# Antibody substitutions at an arginine-rich site on an OsmC-like protein

An arginine on a helix of the target, an OsmC-like protein from Actinomycetaceae, lies at the center of this binding site, within reach of both chains of a designed antibody Fv. More arginines surround it. Each offers a positively charged tip for salt bridges and hydrogen bonds, and a hydrocarbon stem against which other side chains can rest.

Target sequence: MAQLSARRIGHLHFTAVNDRGASVEIGKGPEQFTPGELMQLAVAGCQALSADSRFEQALGEDYHATFTVSADANREENRFTAFHTALEVEFADMPEEARAALLGRVDRAIERACTVGRTLDHPAPHNLEIRDAAGN

Starting design: VH: QVQLVQSGAEVKKPGASVKVSCKGSGYTFTDSFIHWVRQAPGQRLEWIGEIRPGDGKADYNQKFKGRVTLTVDISASTAYMELSSLRSEDTAVYYCARERIDKGYFLDIWGQGTLVTVSS VL: DVVMTQSPLSLPVTPGEPASISCRSSQYLVDDEMGIPLNWYLQKPGQSPQLLIYGASKRASGVPDRFSGSGSGTDFTLKISRVEAEDVGVYYCMQANQVPYTFGQGTKVEIK

Predicted starting complex, target first:
């Protein structure tokens, strides 16, 4: 399993890459995502991607959707307490009954496929090891 | 080893109810869905419904709506199917089966089946 | 409800010969990141169903490589390259694309 990597570019700024040619800028400055923003995007992106094939099949390969995501926070504890995703889809003339059936299929697909959602529902340990890059 | 073990055969009169149990072992019970499927003599398999043990959310075949209730007891790693207002056509073998979350849409482990006979 | 139609319904075979079973869905079965929601089960005489193929083409754990599945959309096929005596029983396809999940009529494979 390939690891993700990131390289420090400058003050409070890392550039991360994967093995498929994608990159993201991590930091608090312009054109950068904070770790908290990336966490929110991971939650909402997982939901949207888990639903995508169902909407595509029902509405066409060019269907239109957008999402927004936000989080509630406990400032005393410095943590998120909830994530709120709104996935907005253009259903066109789809009858209400057909829309309800499609949303049921989508919910079941998200429930089964979204690793990020299941990870949030169960504690996962996380650790940090700091090493000398020169082997010293 | 992963197992689903069901309660024993039942004989009921029309109008009665039956409750079949399905105990899971060898895996984390809340990491899977439990499905219920029945098979009348000489007939195809028929899906009854599914339940998510973690929160008890169930989805039902509309054919059985109002007559079937799926429940779980997490502490006992046991799922239950209750079918009420029994009719002679409800005579069947009832199976429970496991679907692992995030592995696909398949039932990988089945219980041994519970024969329910409805006769006057 | 999605109707699953199997062909043939009865399939007498000679041991060592190939067998092929068709399954057709009345609706398109959507391939998503969880895979195609089309599965094949074998119910041997007197036993519970057992999973053979999931995702239309993936063999379940412990299933011999003489079993293979193929297809997408609405048309699916299970093949047994060389039938053995232990393969007798009723084969069912099942869709899990939407509720209620539905099974085909079954194909009874038996030794002639």
């Amino acid at each position: 399993m390939a690891q993700l990597s990131a390289r420090r570019i400058g003050h409070l700024h890392f550039t991360a890459v994967n093995d498929r040619g994608a990159s993201v800028e991590i930091g608090k400055g312009p054109e950068q995502f904070t770790p908290g923003e990336l966490m929110q995007l991971a939650v909402a992106g997982c939901q949207a991607l888990s639903a995508d094939s169902r909407f595509e099949q029902a509405l066409g390969e060019d269907y239109h959707a957008t999402f927004t995501v936000s989080a509630d926070a406990n400032r005393e504890e410095n943590r998120f307490t909830a994530f709120h995703t709104a996935l907005e889809v253009e259903f066109a003339d789809m009858p209400e009954e057909a829309r309800a059936a499609l949303l049921g299929r989508v919910d079941r697909a998200i429930e089964r496929a979204c690793t990020v959602g299941r990870t949030l529902d169960h504690p996962a340990p996380h650790n940090l090891e700091i090493r000398d890059a020169a082997g010293n | 080893q992963v197992q689903l073990v069901q309660s024993g055969a039942e004989v009921k009169k029309p109008g009665a109810s039956v409750k079949v149990s399905c105990k899971g072992s060898g895996y984390t019970f809340t990491d899977s869905f439990i499905h219920w499927v029945r098979q009348a003599p000489g007939q195809r398999l028929e899906w009854i419904g599914e339940i998510r043990p973690g929160d008890g959310k169930a989805d039902y075949n509309q054919k059985f709506k109002g007559r079937v209730t799926l429940t779980v007891d997490i502490s006992a790693s046991t799922a239950y199917m209750e079918l009420s207002s029994l009719r002679s056509e409800d005579t069947a073998v009832y199976y429970c089966a496991r679907e692992r979350i995030d592995k696909g849409y398949f039932l990988d482990i089945w219980g041994q089946g519970t024969l329910v006979t409805v006769s006057s | 409800d999605v109707v699953m139609t199997q062909s043939p319904l009865s399939l007498p075979v000679t041991p060592g010969e190939p067998a092929s079973i068709s399954c057709r869905s009345s609706q398109y079965l959507v391939d998503d990141e969880m895979g195609i929601p089309l599965n094949w089960y074998l119910q041997k005489p007197g036993q519970s169903p057992q999973l053979l193929i999931y995702g239309a083409s993936k063999r379940a754990s412990g299933v011999p490589d003489r079993f293979s599945g193929s297809g997408s959309g609405t048309d699916f096929t299970l093949k047994i390259s060389r039938v053995e005596a232990e393969d007798v029983g009723v084969y069912y396809c099942m869709q899990a694309n939407q509720v209620p999940y539905t099974f085909g009529q079954g194909t009874k494979v038996e030794i002639k």

All structures and changes in binding described here come from computational prediction, and none has been measured in the lab.

Binder residues carry the prefix H: for the heavy chain or L: for the light chain, and target residues have no prefix. Numbering runs sequentially along each chain and follows no antibody scheme.

In the starting design, the central arginine, Arg112, forms salt bridges with H:Glu50 and H:Glu99 and lies against H:Phe33, H:Ile101, H:Tyr105 and L:Met34. CDR-L1 covers Ser53, Arg54 and Gln57, while CDR-L3 reaches Arg54, Arg105 and Arg108. Each trial makes a substitution in the template, meaning the best design so far, and is compared with it.

## 1. H:Asp59→Phe

H:Asp59→Phe is computed to be unfavorable. The aspartate, in CDR-H2, only grazes Arg108, but it places a negative charge near that arginine. Phenylalanine removes the charge and adds a bulky ring, either of which could be the problem. The variant has no reliable pose to distinguish between them, and the starting design remains the template.

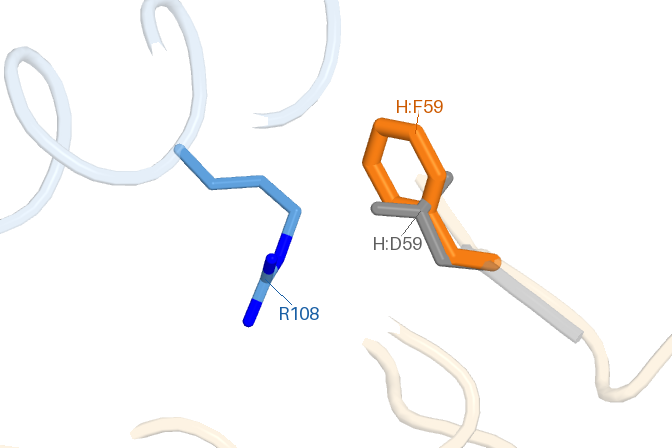
H:Asp59→Phe is overlaid on the template's pose near Arg108, with the old side chain in gray, the new one in orange and the target residue in blue. Dashes in these pictures mark polar contacts in a single prediction; only those that persist from model to model count as bonds in the text.

## 2. H:Glu50→His

Predicted affinity falls sharply with H:Glu50→His. This CDR-H2 glutamate forms salt bridges with Arg108 and Arg112, although it also sits near the like charge of Glu111. The variant cannot be placed on the target with confidence. Histidine is mostly neutral, so losing the attraction to the arginines probably costs more than any relief from Glu111 returns.

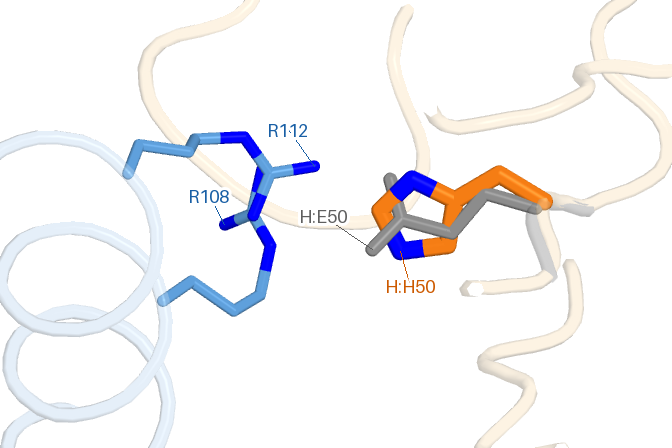
H:Glu50→His is laid onto the template's pose beside Arg108 and Arg112.

## 3. L:Val30→Leu

The calculation disfavors L:Val30→Leu. In CDR-L1, the valine nestles against Ser53, Arg54 and Gln57 on a target helix. Leucine is also hydrophobic, but it is longer and branches farther from the backbone. It may fit this surface less well, though there is no dependable model of its contacts.

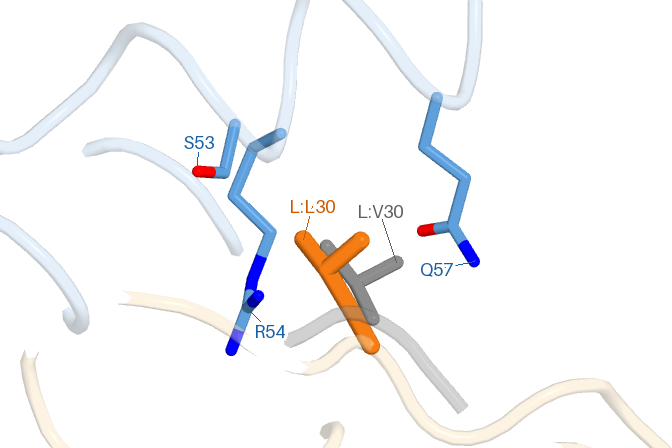
L:Val30→Leu is shown with Ser53, Arg54 and Gln57.

## 4. L:Met34→Leu

The calculation favors L:Met34→Leu, and this variant becomes the template. Both side chains at this CDR-L1 position rest on Arg112 and Ala113. Elsewhere, the salt bridge from H:Asp31 to Arg118 disappears, as do the hydrogen bond from H:Tyr105 and the backbone hydrogen bond from L:Asn97, both to Arg54.

The contacts therefore do not explain the gain. One possibility is that leucine, compact and less flexible than methionine, fills the same space while giving up less freedom of movement.

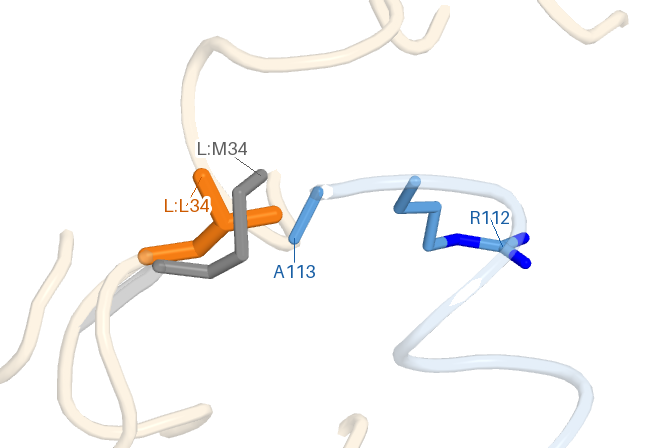
L:Met34→Leu is shown next to Arg112 and Ala113.

## 5. L:Val30→Leu

Repeated with L:Leu34 in place, L:Val30→Leu is expected to hurt badly. The template's valine still sits against Ser53, Arg54 and Gln57, and the leucine variant again yields no trustworthy pose. A loss in both backgrounds suggests that side-chain shape matters here and that hydrophobicity alone is insufficient.

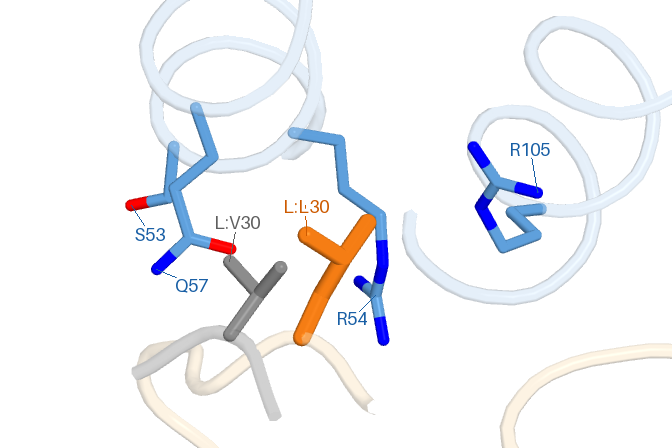
L:Val30→Leu appears with Ser53, Arg54, Gln57 and Arg105.

## 6. L:Asp31→Phe

L:Asp31→Phe is computed to be strongly unfavorable. This CDR-L1 aspartate makes only glancing contact with Ser53, and the variant's placement is uncertain, so direct contacts cannot account for so large a loss. The aspartate may support the loop's conformation or add useful negative charge near a basic surface.

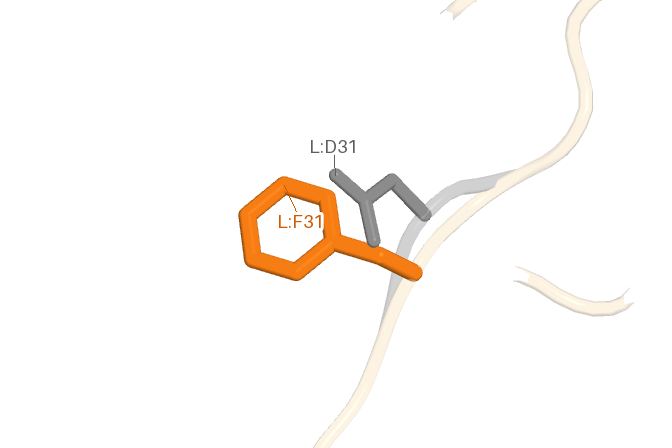
L:Asp31→Phe is shown with no target residue near enough to be drawn.

## 7. H:Asp102→Gly

Predicted affinity rises with H:Asp102→Gly, which joins L:Leu34 in the template. Before the substitution, this CDR-H3 aspartate forms a salt bridge with Arg118, and its backbone hydrogen bonds to the backbone of Arg112. Glycine keeps the backbone bond and gives up the salt bridge. The packing of H:Ile101 against Arg112 and the remaining hydrogen bond from L:Asn97 to Arg54 are also lost.

These losses offer no reason for an improvement. Glycine can adopt backbone angles that are difficult for other residues, so it may let the loop hold Arg112 with less strain.

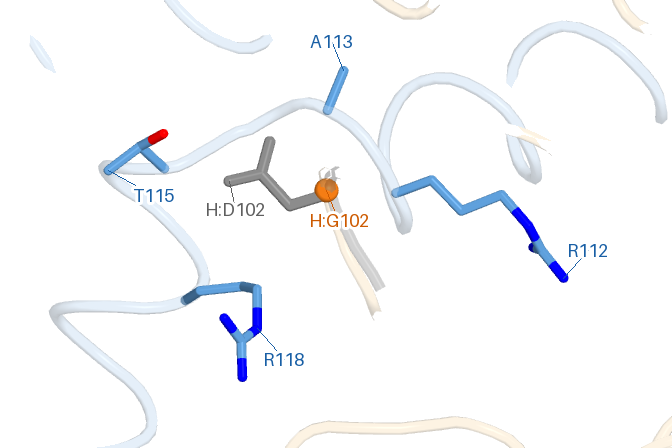
H:Asp102→Gly is shown among Arg112, Ala113, Thr115 and Arg118.

## 8. L:Leu34→Phe

L:Leu34→Phe is heavily disfavored by the calculation, so leucine stays. The ring touches Arg112 and Ala113 just as leucine does. Neighboring L:Glu33 loses its contact with Ala113, while L:Gln98 gains a hydrogen bond to Arg105.

Methionine, leucine and phenylalanine all reach the same partners, yet they rank differently. The space seems best suited to a compact aliphatic group, and a broad, rigid ring may displace the adjacent part of the loop.

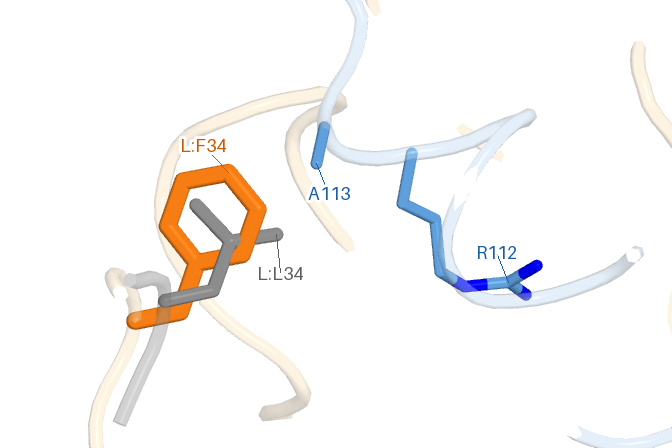
L:Leu34→Phe appears beside Arg112 and Ala113.

## 9. H:Lys57→Thr

With H:Lys57→Thr, predicted affinity falls steeply. This CDR-H2 lysine pairs with Asp107 in the starting design and with Glu111 in the current template. No convincing pose emerges for the variant, but threonine is short and uncharged and cannot make either salt bridge. The acidic patch of this largely basic site appears to need a positive partner.

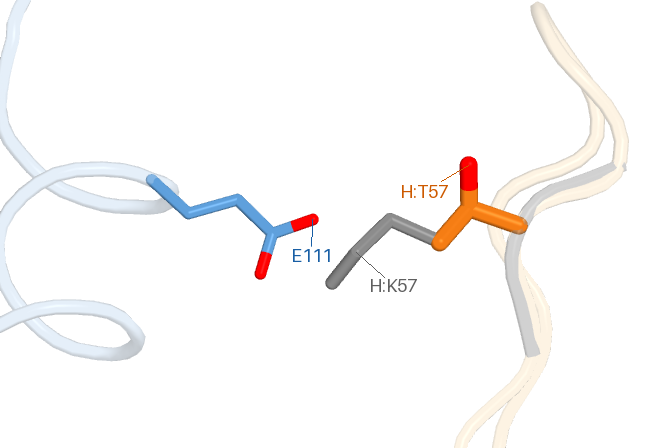
H:Lys57→Thr is superimposed on the template's pose near Glu111.

## 10. H:Tyr105→Glu

H:Tyr105→Glu is expected to hurt considerably. The CDR-H3 tyrosine lies against Arg112. Glutamate keeps contact with that residue and forms salt bridges with both it and Arg54, but the binder's pose shifts.

An aromatic ring offers arginine a broad surface and may also brace the surrounding loops. The new charge pairs apparently cannot make up for its removal, so a nearby arginine is not reason enough to install an acid.

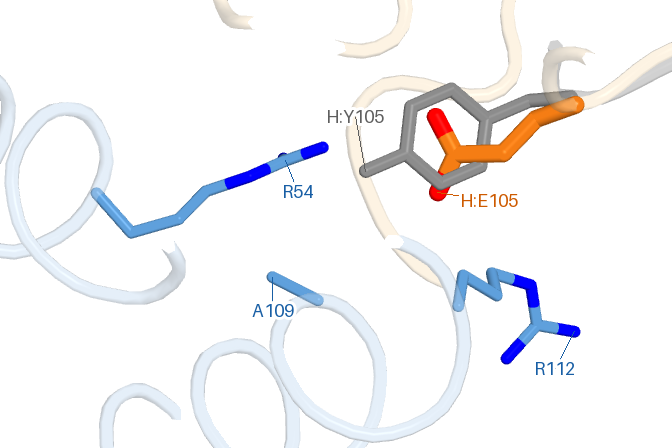
H:Tyr105→Glu is shown with Arg54, Ala109 and Arg112.

## 11. H:Glu50→Thr

H:Glu50→Thr is disfavored by the calculation. Threonine makes no consistent contact with the target, so the salt bridges to Arg108 and Arg112 are gone. L:Tyr101 also loses its hydrogen bond to Arg108, which suggests that the glutamate helps position that arginine for the light chain. Together with the histidine result, this points to a need for negative charge here despite the nearness of Glu111.

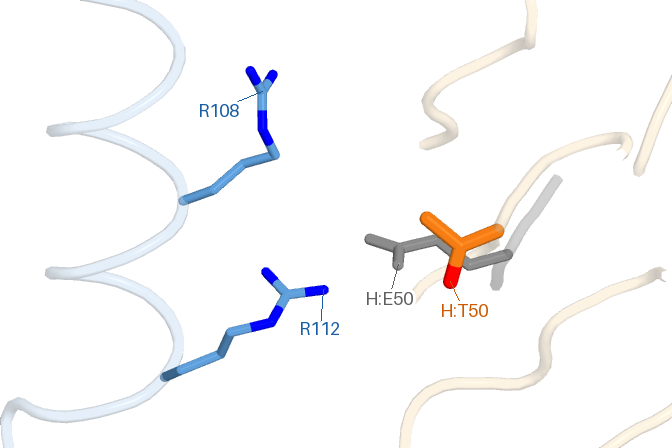
H:Glu50→Thr appears with Arg108 and Arg112.

## 12. L:Val30→Gln

L:Val30→Gln is computed to be highly unfavorable. Glutamine retains the packing against Arg54 and Gln57, loses that against Ser53, and hydrogen bonds to Arg54 and Arg105. Elsewhere, H:Ile101 regains contact with Arg112, L:Asn97 hydrogen bonds to Arg54, and L:Gln98 does so to Arg105.

The added contacts are a poor guide to the outcome. Since leucine and glutamine are both longer than valine and both rank below it, the likely preference is for a short, β-branched side chain close to the helix.

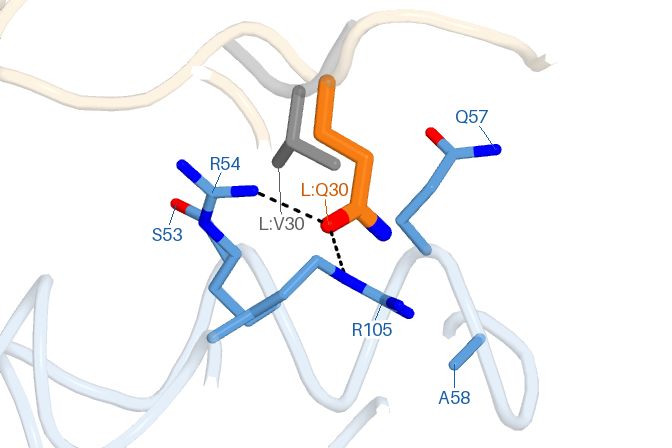
L:Val30→Gln is shown among Ser53, Arg54, Gln57, Ala58 and Arg105.

## 13. L:Pro37→Tyr

Predicted affinity falls a long way with L:Pro37→Tyr. The CDR-L1 proline only brushes Arg54, and the variant's binding geometry is unresolved, so the contacts say little about the cause. Proline restricts the backbone and may set the shape of the loop that carries L:Val30, L:Asp32 and L:Leu34. Tyrosine could loosen that shape or simply be too large.

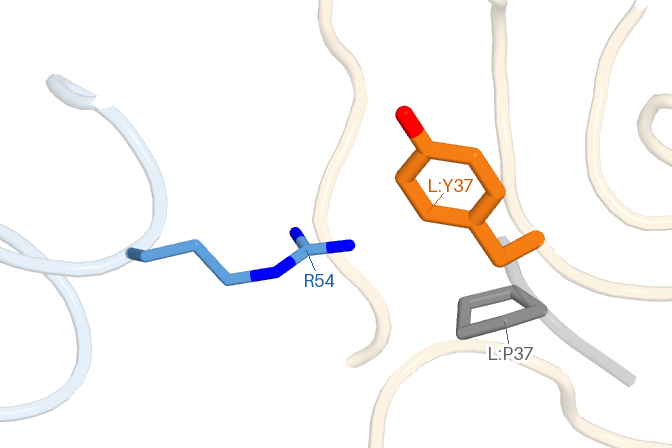
L:Pro37→Tyr is shown near Arg54.

## 14. L:Asn97→Glu

L:Asn97→Glu is expected to help and is carried forward. In the template, this CDR-L3 asparagine hardly reaches Arg54 and Arg105. Glutamate forms salt bridges with both and lies along Arg105, while neighboring L:Gln98 gains a hydrogen bond to Arg105.

Its extra length and negative charge plausibly let it link arginines from separate stretches of the target. Unlike the glutamate tried in place of H:Tyr105, it replaces a residue that provides little packing.

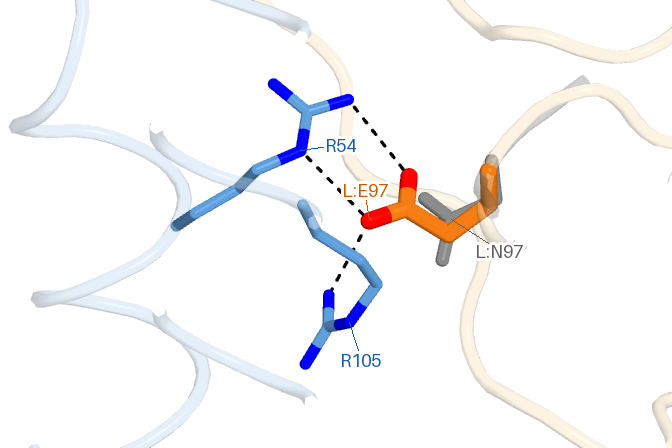
L:Asn97→Glu appears with Arg54 and Arg105.

## The resulting design

The best design overall carries L:Met34→Leu + H:Asp102→Gly + L:Asn97→Glu. Its predicted affinity is far above that of the starting design, and its interface is modelled with confidence.

Final sequence: VH: QVQLVQSGAEVKKPGASVKVSCKGSGYTFTDSFIHWVRQAPGQRLEWIGEIRPGDGKADYNQKFKGRVTLTVDISASTAYMELSSLRSEDTAVYYCARERIGKGYFLDIWGQGTLVTVSS VL: DVVMTQSPLSLPVTPGEPASISCRSSQYLVDDELGIPLNWYLQKPGQSPQLLIYGASKRASGVPDRFSGSGSGTDFTLKISRVEAEDVGVYYCMQAEQVPYTFGQGTKVEIK

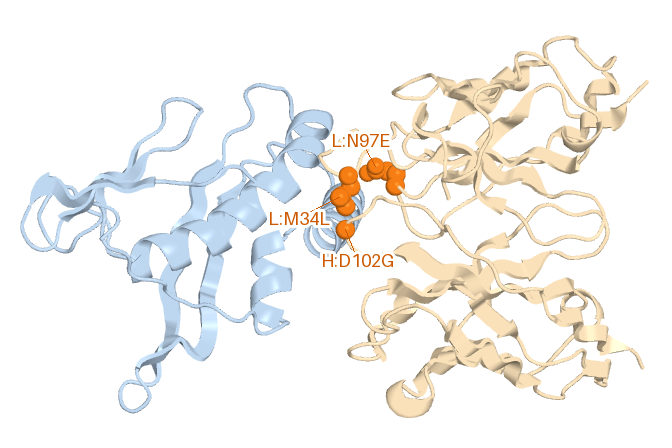
The whole final complex is shown with the target in pale blue, the binder in pale orange and the side chains that differ from the start as orange spheres.

## What this target wants from a binder

The predictions favor acidic side chains positioned to meet the arginines. H:Glu50 spans Arg108 and Arg112, and L:Glu97 spans Arg54 and Arg105. In the final model, H:Asp59 also pairs with Arg108, H:Glu99 with Arg112 and L:Asp32 with Arg54, although the last two positions are untested. Glu111 calls for the opposite charge, supplied by H:Lys57 and the untested H:Arg52.

Between these charge pairs, the predictions favor particular shapes: a short valine at L:30 against Ser53, Arg54 and Gln57, a compact leucine at L:34 over Arg112 and Ala113, and the ring of H:Tyr105 against Arg112. Glycine is preferred to aspartate at H:102, where the backbone makes the contact.

The calculations argue against removing the charge at H:50 or H:57, lengthening L:30, or trading H:Tyr105 for an acid. They also disfavor aromatic bulk at L:34, and at H:59, L:31 and L:37 even where the original residue scarcely meets the target. Extra hydrogen bonds or salt bridges do not by themselves raise predicted affinity, and seem most useful where they leave a good fit intact.